# An antibody Fv against a CopG family regulator

The target was a CopG family transcriptional regulator from Chloroflexota, or possibly one domain of it. The site combined helical surfaces with neighboring loops and offered both greasy and acidic side chains.

Target sequence: MAHETLDLSSLTEQDRFLTEEEDRAIMENIAQTNFGMSLAEFTKAWMAGEFDDDHERHGDVISLAMMLPEYWTK

Starting Fv, heavy chain (HC) and light chain (LC): VH: DVKLQESGGGLVQPGGSLKLSCAASGFTLSGYLFSWVRQTPEKRLEWVAYIFGGNGPAYYPDTVKGRFTISRDNAKNTLYLQMNSLKEDTAMYYCARMVGYLSARSAKEVWGAGTTVTVSS VL: DIQMTQSPSSLSASLGGKVTITCKASQDVSFNLAWYQHKPGKGPRLLIHYAFLLIPGIPSRFSGSGSGRDYSFSISNLEPEDIATYYCLQYYGTFTFGGGTKLEIK

Here is the predicted structure of the unmutated complex.
């Protein structure tokens, strides 16, 4: 499924307040870029503890997990 | 009103222990990410723990790992910080509910006013 | 173990003016950087997260920019209520605050 990819390089000081759709698009882009996953796939894996031993990607994992407050609960 | 209130600070000798409490009111504590942050006498802010919601993991910097334990009691709607083997840990300790769903849009960070811990010989 | 170097440690500026504070990380933090305002007797107040995203309710005269290791925070049209200490926070896996910048308005 194609989705509109938000180009982070196009954001400026004037783009300081984003819609819920834009916030989700940022998270989708991060999930795809860093994990090759949709946001939904990342969230399912996170909730299942699949990243608990992933020391090499710890920064990327925690950074994305912290953006998803409804998915912080395991 | 959504509030967090820390308590349990005080004067303690080096090597001693304290348990800080952080009582939540106006919201249920479960399901949120929480942290403890301290401000040193030199006015630096230092992270000392955070815990994901539910049965989620807790994380600590090396400076306190093995000595401090963050925990929550959902029935009491209270977050805790158990501090052992105290040494250069004098600071004002804050608890915080970190930014929630779609962090910029749906939930606000909530901070307490802090509780002071003084470690002196 | 990500180190944050915040500059300057203090600023003095005039009402209506503009100030800029910088933070440099010891490694790439991929926009995982926030800016906080801290006033005595209160907990810190989150202003900006993800380097440039303004928290709802925060005045638009606050702004952030940067990428990689290098980040900037500005306050334009300074008001008396902006007197505070400002901190950056990197949150890429761990949390590290910058050393803080005390802002005074003369």
């Amino acid at each position: 499924m194609a989705h509109e990819t938000l180009d982070l390089s196009s954001l400026t000081e004037q783009d300081r307040f984003l819609t819920e759709e834009e916030d989700r698009a940022i998270m989708e882009n991060i999930a795809q870029t860093n994990f090759g996953m949709s946001l939904a796939e990342f969230t399912k894996a996170w909730m299942a503890g699949e990243f608990d031993d992933d020391h090499e990607r710890h920064g990327d994992v925690i950074s994305l997990a912290m953006m998803l407050p409804e998915y912080w609960t395991k | 009103d959504v509030k967090l209130q820390e308590s349990g600070g005080g004067l303690v000798q080096p090597g001693g222990s304290l348990k800080l409490s952080c009582a939540a009111s106006g919201f249920t504590l479960s399901g949120y990410l929480f942290s403890w942050v301290r401000q040193t006498p030199e006015k630096r802010l230092e992270w000392v723990a955070y815990i994901f919601g539910g049965n989620g993991p807790a994380y600590y910097p090396d400076t306190v790992k093995g000595r401090f334990t963050i925990s929550r009691d959902n029935a009491k709607n209270t977050l805790y910080l158990q501090m052992n083997s105290l040494k250069e840990d004098t600071a004002m300790y804050y608890c915080a509910r970190m930014v929630g769903y779609l962090s910029a849009r749906s939930a606000k960070e909530v901070w307490g006013a802090g509780t002071t811990v003084t470690v002196s010989s | 173990d990500i180190q944050m170097t915040q500059s300057p440690s203090s600023l003095s500026a005039s009402l209506g003016g503009k100030v800029t504070i910088t933070c440099k990380a010891s490694q790439d933090v991929s926009f995982n950087l926030a800016w906080y305002q801290h006033k005595p007797g209160k907990g810190p107040r989150l202003l900006i997260h993800y380097a440039f995203l303004l928290i709802p309710g925060i005045p638009s005269r606050f702004s952030g920019s940067g990428s990689g290791r290098d980040y900037s925070f500005s306050i334009s049209n300074l008001e008396p209520e902006d007197i505070a200490t400002y901190y950056c926070l990197q949150y890429y896996g761990t949390f590290t605050f910058g050393g803080g910048t005390k802002l005074e308005i003369k």

Numbering runs sequentially along each chain rather than by an antibody convention, and residues without HC or LC belong to the target. All structures and outcomes here were computed, and none came from an assay. Each variant was built on, and compared with, the reference, the best design up to that point.

## The light chain loops and CDR-H2

The first variant swapped LC leucine 53 to tyrosine and LC glycine 93 to tyrosine, and was classed as lowering predicted affinity. In CDR-L2, LC Tyr53 kept the leucine's contact with Leu18 and added Leu11, Arg16 and Ile26, while LC Tyr93 in CDR-L3 settled against His58. Across the interface, however, HC Leu33 lost Met66, HC Tyr50 lost Ile62, and HC Phe52 traded Ala65 for Tyr71. The added bulk may have come at the expense of heavy chain packing.

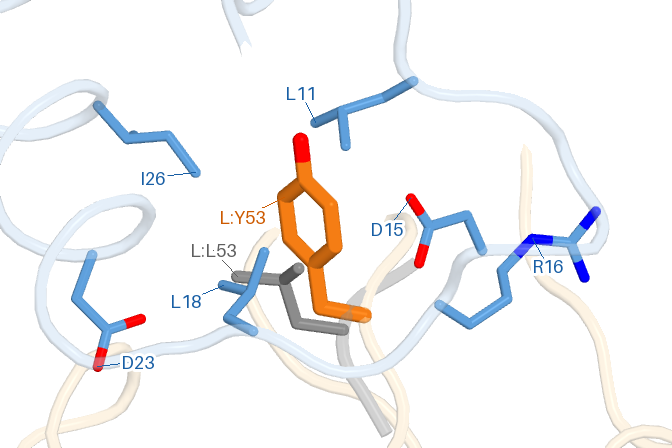
LC leucine 53 to tyrosine near Leu11, Arg16, Leu18 and Ile26, with the old side chain gray, the new one orange and target residues blue. In every panel, a dashed line is a polar contact in that particular model; the description keeps to bonds found in a majority of the models.

Swapping HC glycine 53 to alanine, LC asparagine 32 to valine and LC phenylalanine 95 to tyrosine was expected to put the Fv far behind the reference. HC Gly53 had grazed Trp72, LC Asn32 had brushed Ser63 and Met67, and LC Phe95 had rested on Met66. The variant could not be placed reliably, so the cause stayed open.

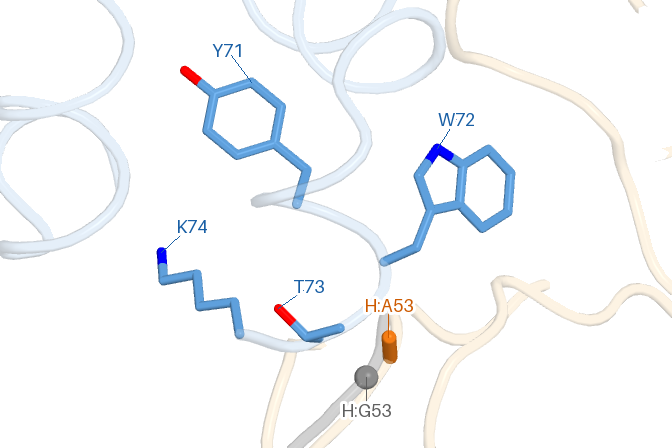
HC glycine 53 to alanine beside Tyr71, Trp72, Thr73 and Lys74.

With HC phenylalanine 52 to leucine, HC leucine 102 to alanine and LC phenylalanine 95 to proline, the modelled association deteriorated. HC Phe52 had lain against Trp46, Ile62, Ala65, Met66 and Trp72. In a different pose, HC Leu52 met Met67 instead, LC Pro95 left Met66 for Tyr71 and Trp72, and HC Ala102 lost the leucine's light hold on the target. The two rings had plausibly helped to fix the original orientation.

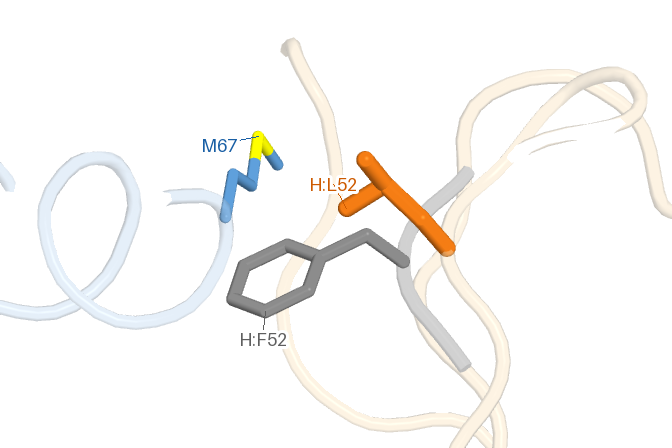
HC phenylalanine 52 to leucine near Met67, with the old binder laid onto the new pose.

## CDR-H3 and the surfaces around it

HC glycine 100 to leucine, HC arginine 105 to tyrosine and LC phenylalanine 31 to isoleucine together left predicted affinity higher. HC Tyr105 kept the arginine's packing on Glu20 and added a hydrogen bond to it. LC Ile31 found Leu8, where the phenylalanine had had no stable partner, and HC Leu100 brushed Met66, where the glycine had brushed Pro69. The pose shifted, bringing HC Tyr32 onto Trp72, HC Tyr50 onto Met66 and HC Phe52 onto Tyr71, while LC Leu54 no longer packed against Arg16. Better hydrophobic fit was a likely contributor, though no single swap could be credited. This became the reference.

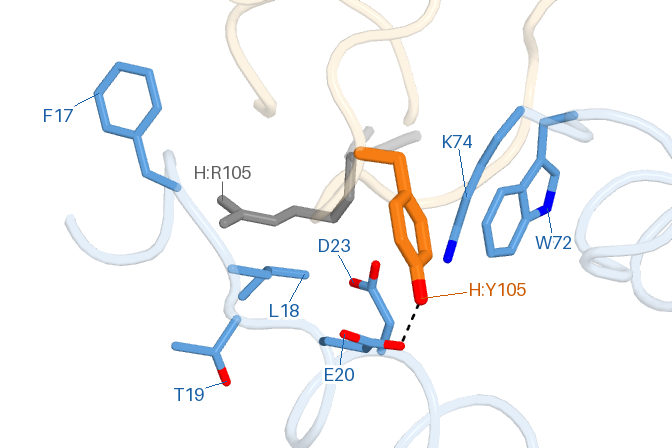
HC arginine 105 to tyrosine among Phe17, Leu18, Glu20 and Asp23.

The variant carrying HC tyrosine 50 to asparagine, HC leucine 102 to phenylalanine and HC tyrosine 105 to histidine fell far short of the reference in computed binding. HC Asn50 lost Met66 and HC His105 lost Glu20. HC Phe102 merely skimmed Met67, whereas the leucine had fitted against Asp23 and Ile26. HC Phe52 also came away from Trp46 and Tyr71, and HC Tyr32 from Trp72, suggesting a general loosening.

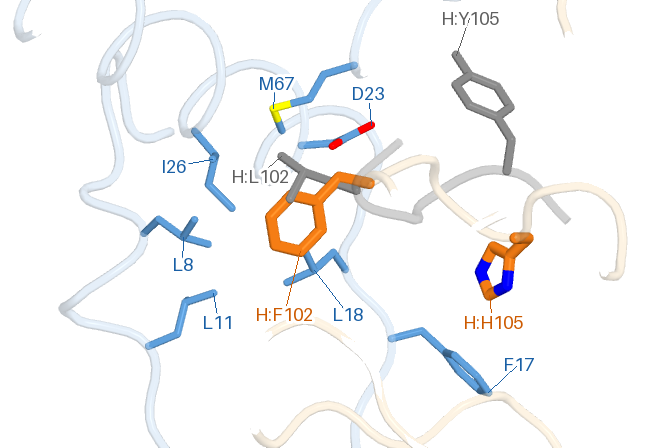
HC leucine 102 to phenylalanine and HC tyrosine 105 to histidine near Leu18, Asp23, Ile26 and Met67.

HC leucine 102 to tryptophan, HC serine 103 to aspartate and LC glycine 93 to leucine were classed, as a set, as sharply reducing predicted affinity. No trustworthy pose emerged. The swaps put a large ring where leucine had met Asp23 and Ile26, a carboxylate near Asp23, and a side chain where glycine had skirted His58, Gly59 and Ile62. Crowding or charge repulsion could have been responsible.

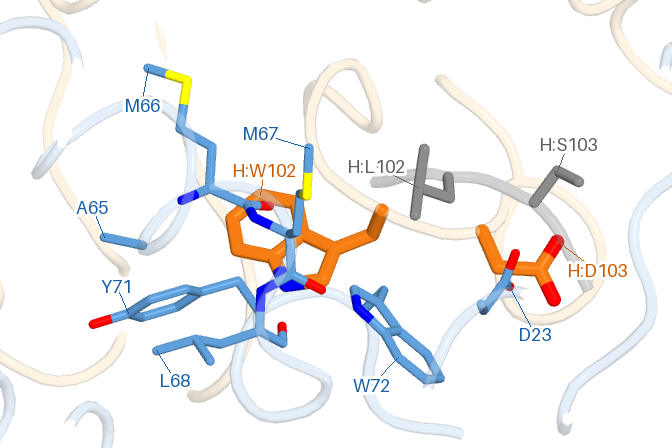
HC leucine 102 to tryptophan and HC serine 103 to aspartate, laid onto the reference pose near Asp23, Met66 and Met67.

## CDR-L3 and CDR-H3

With HC leucine 33 to valine, HC methionine 98 to leucine and LC tyrosine 92 to lysine, the Fv was expected to trail the reference badly. HC Leu33 had reached Met66, HC Met98 had made no lasting contact, and LC Tyr92 had covered Gly59 and Asp60 while hydrogen bonding to the latter. The variant's placement was uncertain. Lysine could complement Asp60 in charge, but it lacks the tyrosine's flat packing face.

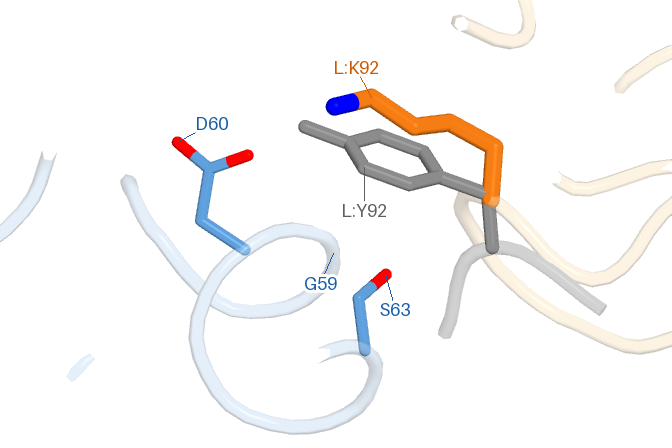
LC tyrosine 92 to lysine, laid onto the reference pose beside Gly59, Asp60 and Ser63.

With HC tyrosine 101 to glutamine and LC serine 30 to glycine, the modelled association improved. The tyrosine had leaned on Met67 and Trp72, whereas HC Gln101 only grazed Asp23, Met66, Met67 and Pro69. Neither residue at LC position 30 held the target. HC Ser103 gained a hydrogen bond to Asp23, and HC Phe52 picked up Trp72 as HC Tyr32 released it. The slimmer glutamine may have let CDR-H3 settle, and both swaps passed into the reference.

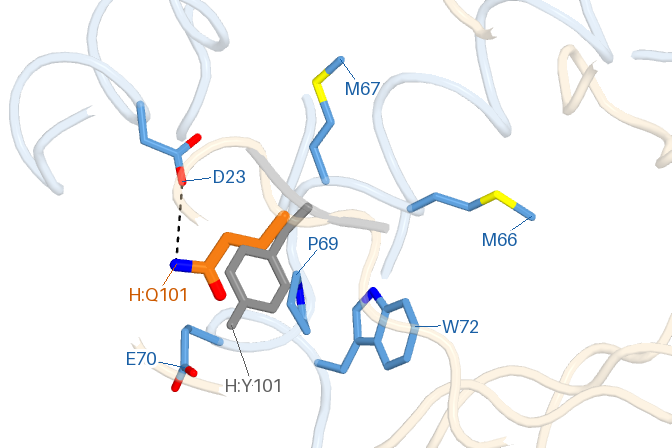
HC tyrosine 101 to glutamine among Asp23, Met66, Met67, Pro69 and Trp72.

HC tyrosine 105 to phenylalanine, LC leucine 54 to isoleucine and LC tyrosine 92 to serine left predicted affinity much lower, with no dependable pose. HC Tyr105 had by then been lying on Leu18, and LC Leu54 had only skimmed Arg16 and Phe17. The least conservative swap was at LC Tyr92, where serine was probably too short to preserve the Gly59 and Asp60 contacts, but it was not isolated.

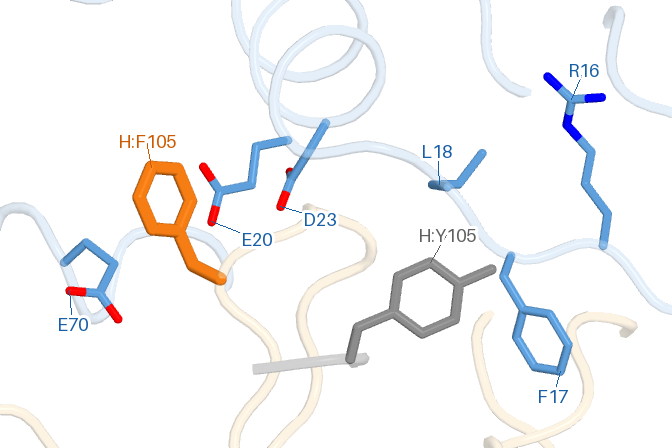
HC tyrosine 105 to phenylalanine, laid onto the reference pose near Phe17, Leu18 and Glu20.

## The target's N-terminal stretch and Asp23

The variant with HC threonine 28 to aspartate, LC aspartate 28 to alanine and LC phenylalanine 52 to valine outperformed the reference in computed binding. LC Val52 packed against Leu8, whereas the phenylalanine had lain along Leu11, Thr12 and Glu13. LC Ala28 came lightly against Ala2 and Glu4, HC position 28 stayed clear of the target, and HC Phe52 let go of Trp72. A compact side chain by Leu8 and less negative charge near Glu4 were both plausible benefits. All three swaps were carried forward.

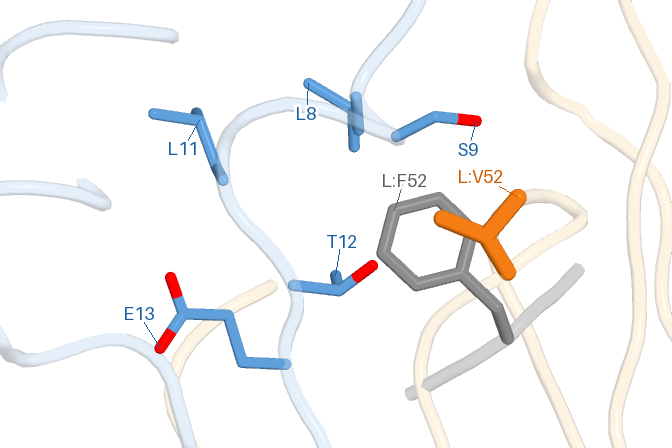
LC phenylalanine 52 to valine near Leu8, Leu11, Thr12 and Glu13.

HC leucine 100 to glutamate, HC serine 103 to isoleucine and LC glycine 30 to threonine were classed as weakening predicted affinity. HC Ile103 still touched Asp23 but lost the serine's backbone and side chain hydrogen bonds to it. HC Glu100 remained on Met66, placing a charge against a greasy residue, and LC Thr30 brushed His3 and Thr5. HC Leu102 also lost Asp23, and LC Leu53 lost Leu18. The missing hydrogen bonds were a reasonable suspect.

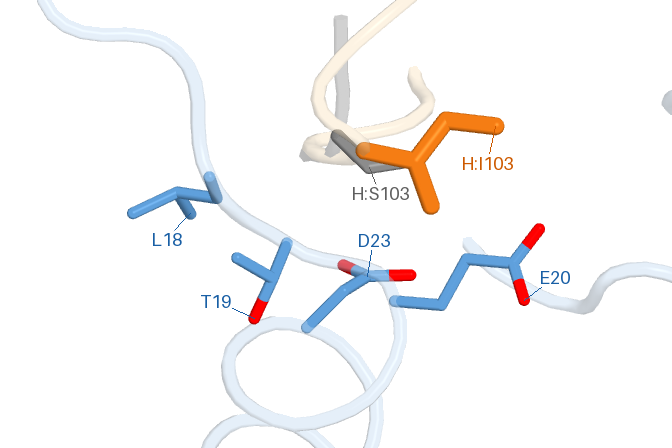
HC serine 103 to isoleucine beside Leu18, Thr19, Glu20 and Asp23.

## CDR-H2 and the Met66 surface

HC tyrosine 50 to valine, HC tyrosine 59 to arginine and HC leucine 102 to phenylalanine were expected to leave the Fv far behind the reference. HC Tyr50 had sat on Met66, HC Tyr59 on His58 and Ile62, and HC Leu102 among Leu18, Asp23, Ile26 and Met67. No convincing pose was found, perhaps because several packing sites were disturbed at once.

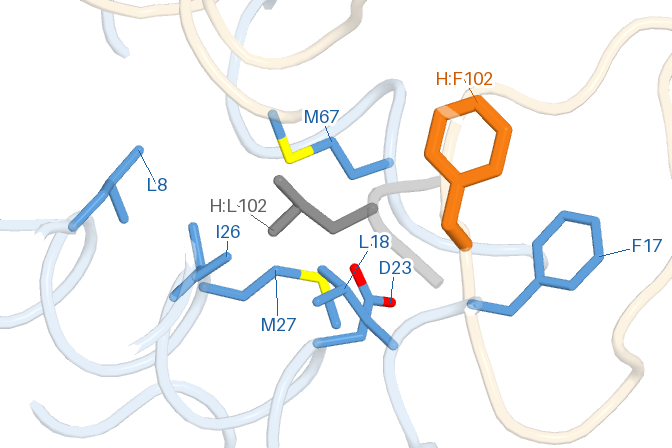
HC leucine 102 to phenylalanine, laid onto or shown among Leu18, Asp23, Ile26 and Met67.

With HC tyrosine 50 to glutamine, HC phenylalanine 52 to valine and HC proline 57 to phenylalanine, the modelled association deteriorated sharply. HC Gln50 lost Met66, and HC Val52 kept Trp46 but gave up Ile62, Ala65 and Met66. HC Phe57 met Asp52 instead of the proline's Trp46 and Lys74. A new hydrogen bond from LC Tyr92 to the Ala2 backbone apparently could not offset the lost hydrophobic cover.

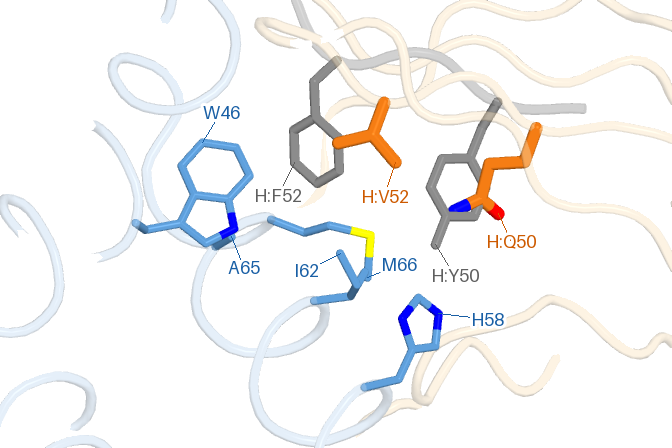
HC phenylalanine 52 to valine and HC tyrosine 50 to glutamine, facing Trp46, Ile62, Ala65 and Met66.

HC tyrosine 32 to histidine, HC tyrosine 50 to valine and LC tyrosine 50 to arginine left predicted affinity much lower. HC His32 gave up Glu70 and just grazed Trp72, HC Val50 fell short of Met66, and HC Leu102 lost Leu18. LC Arg50 stayed on Met67, although a charged side chain probably suited methionine less well. The light chain gained contacts with Arg16 and Phe17 and a hydrogen bond to Asp7, seemingly too little to compensate.

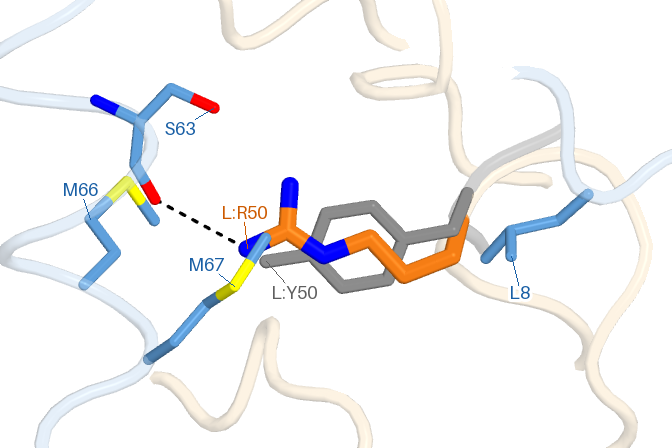
LC tyrosine 50 to arginine near Leu8, Ser63, Met66 and Met67.

The variant with HC tyrosine 50 to aspartate, HC phenylalanine 52 to alanine and HC glycine 53 to tyrosine greatly underperformed the reference in computed binding. It removed both rings from Met66 and added one where glycine had skimmed Thr73. With no reliable pose, lost packing and new crowding could not be told apart.

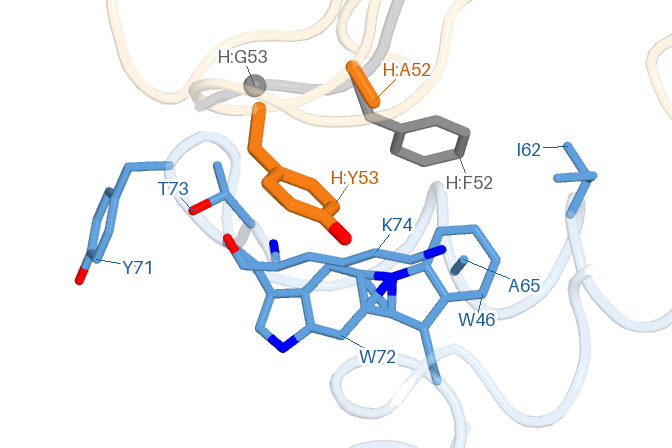
HC phenylalanine 52 to alanine and HC glycine 53 to tyrosine, laid onto the reference pose near Trp46, Ile62, Trp72 and Thr73.

## What the target wanted

The best design was the last reference, predicted to bind far better than the start and with a confidently modelled interface. It had gained HC Asp28, Leu100, Gln101 and Tyr105, and LC Ala28, Gly30, Ile31 and Val52.

Final sequence: VH: DVKLQESGGGLVQPGGSLKLSCAASGFDLSGYLFSWVRQTPEKRLEWVAYIFGGNGPAYYPDTVKGRFTISRDNAKNTLYLQMNSLKEDTAMYYCARMVLQLSAYSAKEVWGAGTTVTVSS VL: DIQMTQSPSSLSASLGGKVTITCKASQAVGINLAWYQHKPGKGPRLLIHYAVLLIPGIPSRFSGSGSGRDYSFSISNLEPEDIATYYCLQYYGTFTFGGGTKLEIK

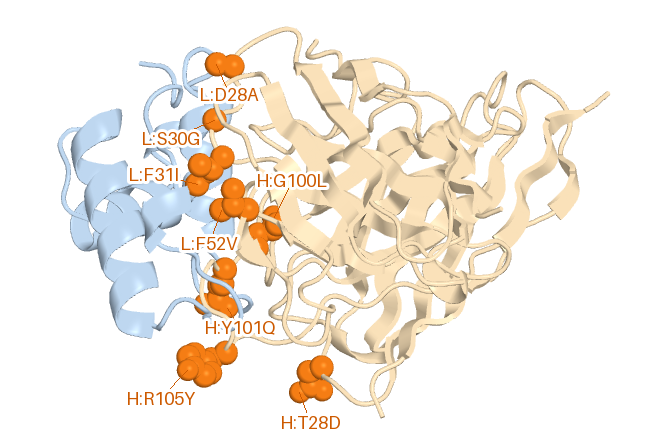
The final complex, with the target pale blue, the binder pale orange and side chains that differ from the start as orange spheres.

Because swaps always came in groups, the preferences at individual positions remain inferences. The predictions favored hydrophobic cover for Met66, supplied by HC Leu33, Tyr50, Phe52 and Leu100 and by LC Phe95. HC Phe52 extended that cover to Trp46, Ile62 and Ala65, flanked by HC Pro57 and Tyr59, while LC Tyr50 lay on Met67. In CDR-H3 they favored a slim glutamine at 101, a leucine at 102 against Leu18, Ile26 and Met67, and a small hydrogen bond donor at 103 for Asp23. On the light chain they favored aliphatic side chains at 31, 52 and 53 around Leu8, and a tyrosine at 92 to pack against and hydrogen bond to Asp60.

The predictions went against every variant that replaced HC Tyr50, Phe52 or Leu102, or LC Tyr92 or Phe95. They likewise disfavored those that added side chains at HC Gly53 or LC Gly93, or put charge against Met66 or Met67.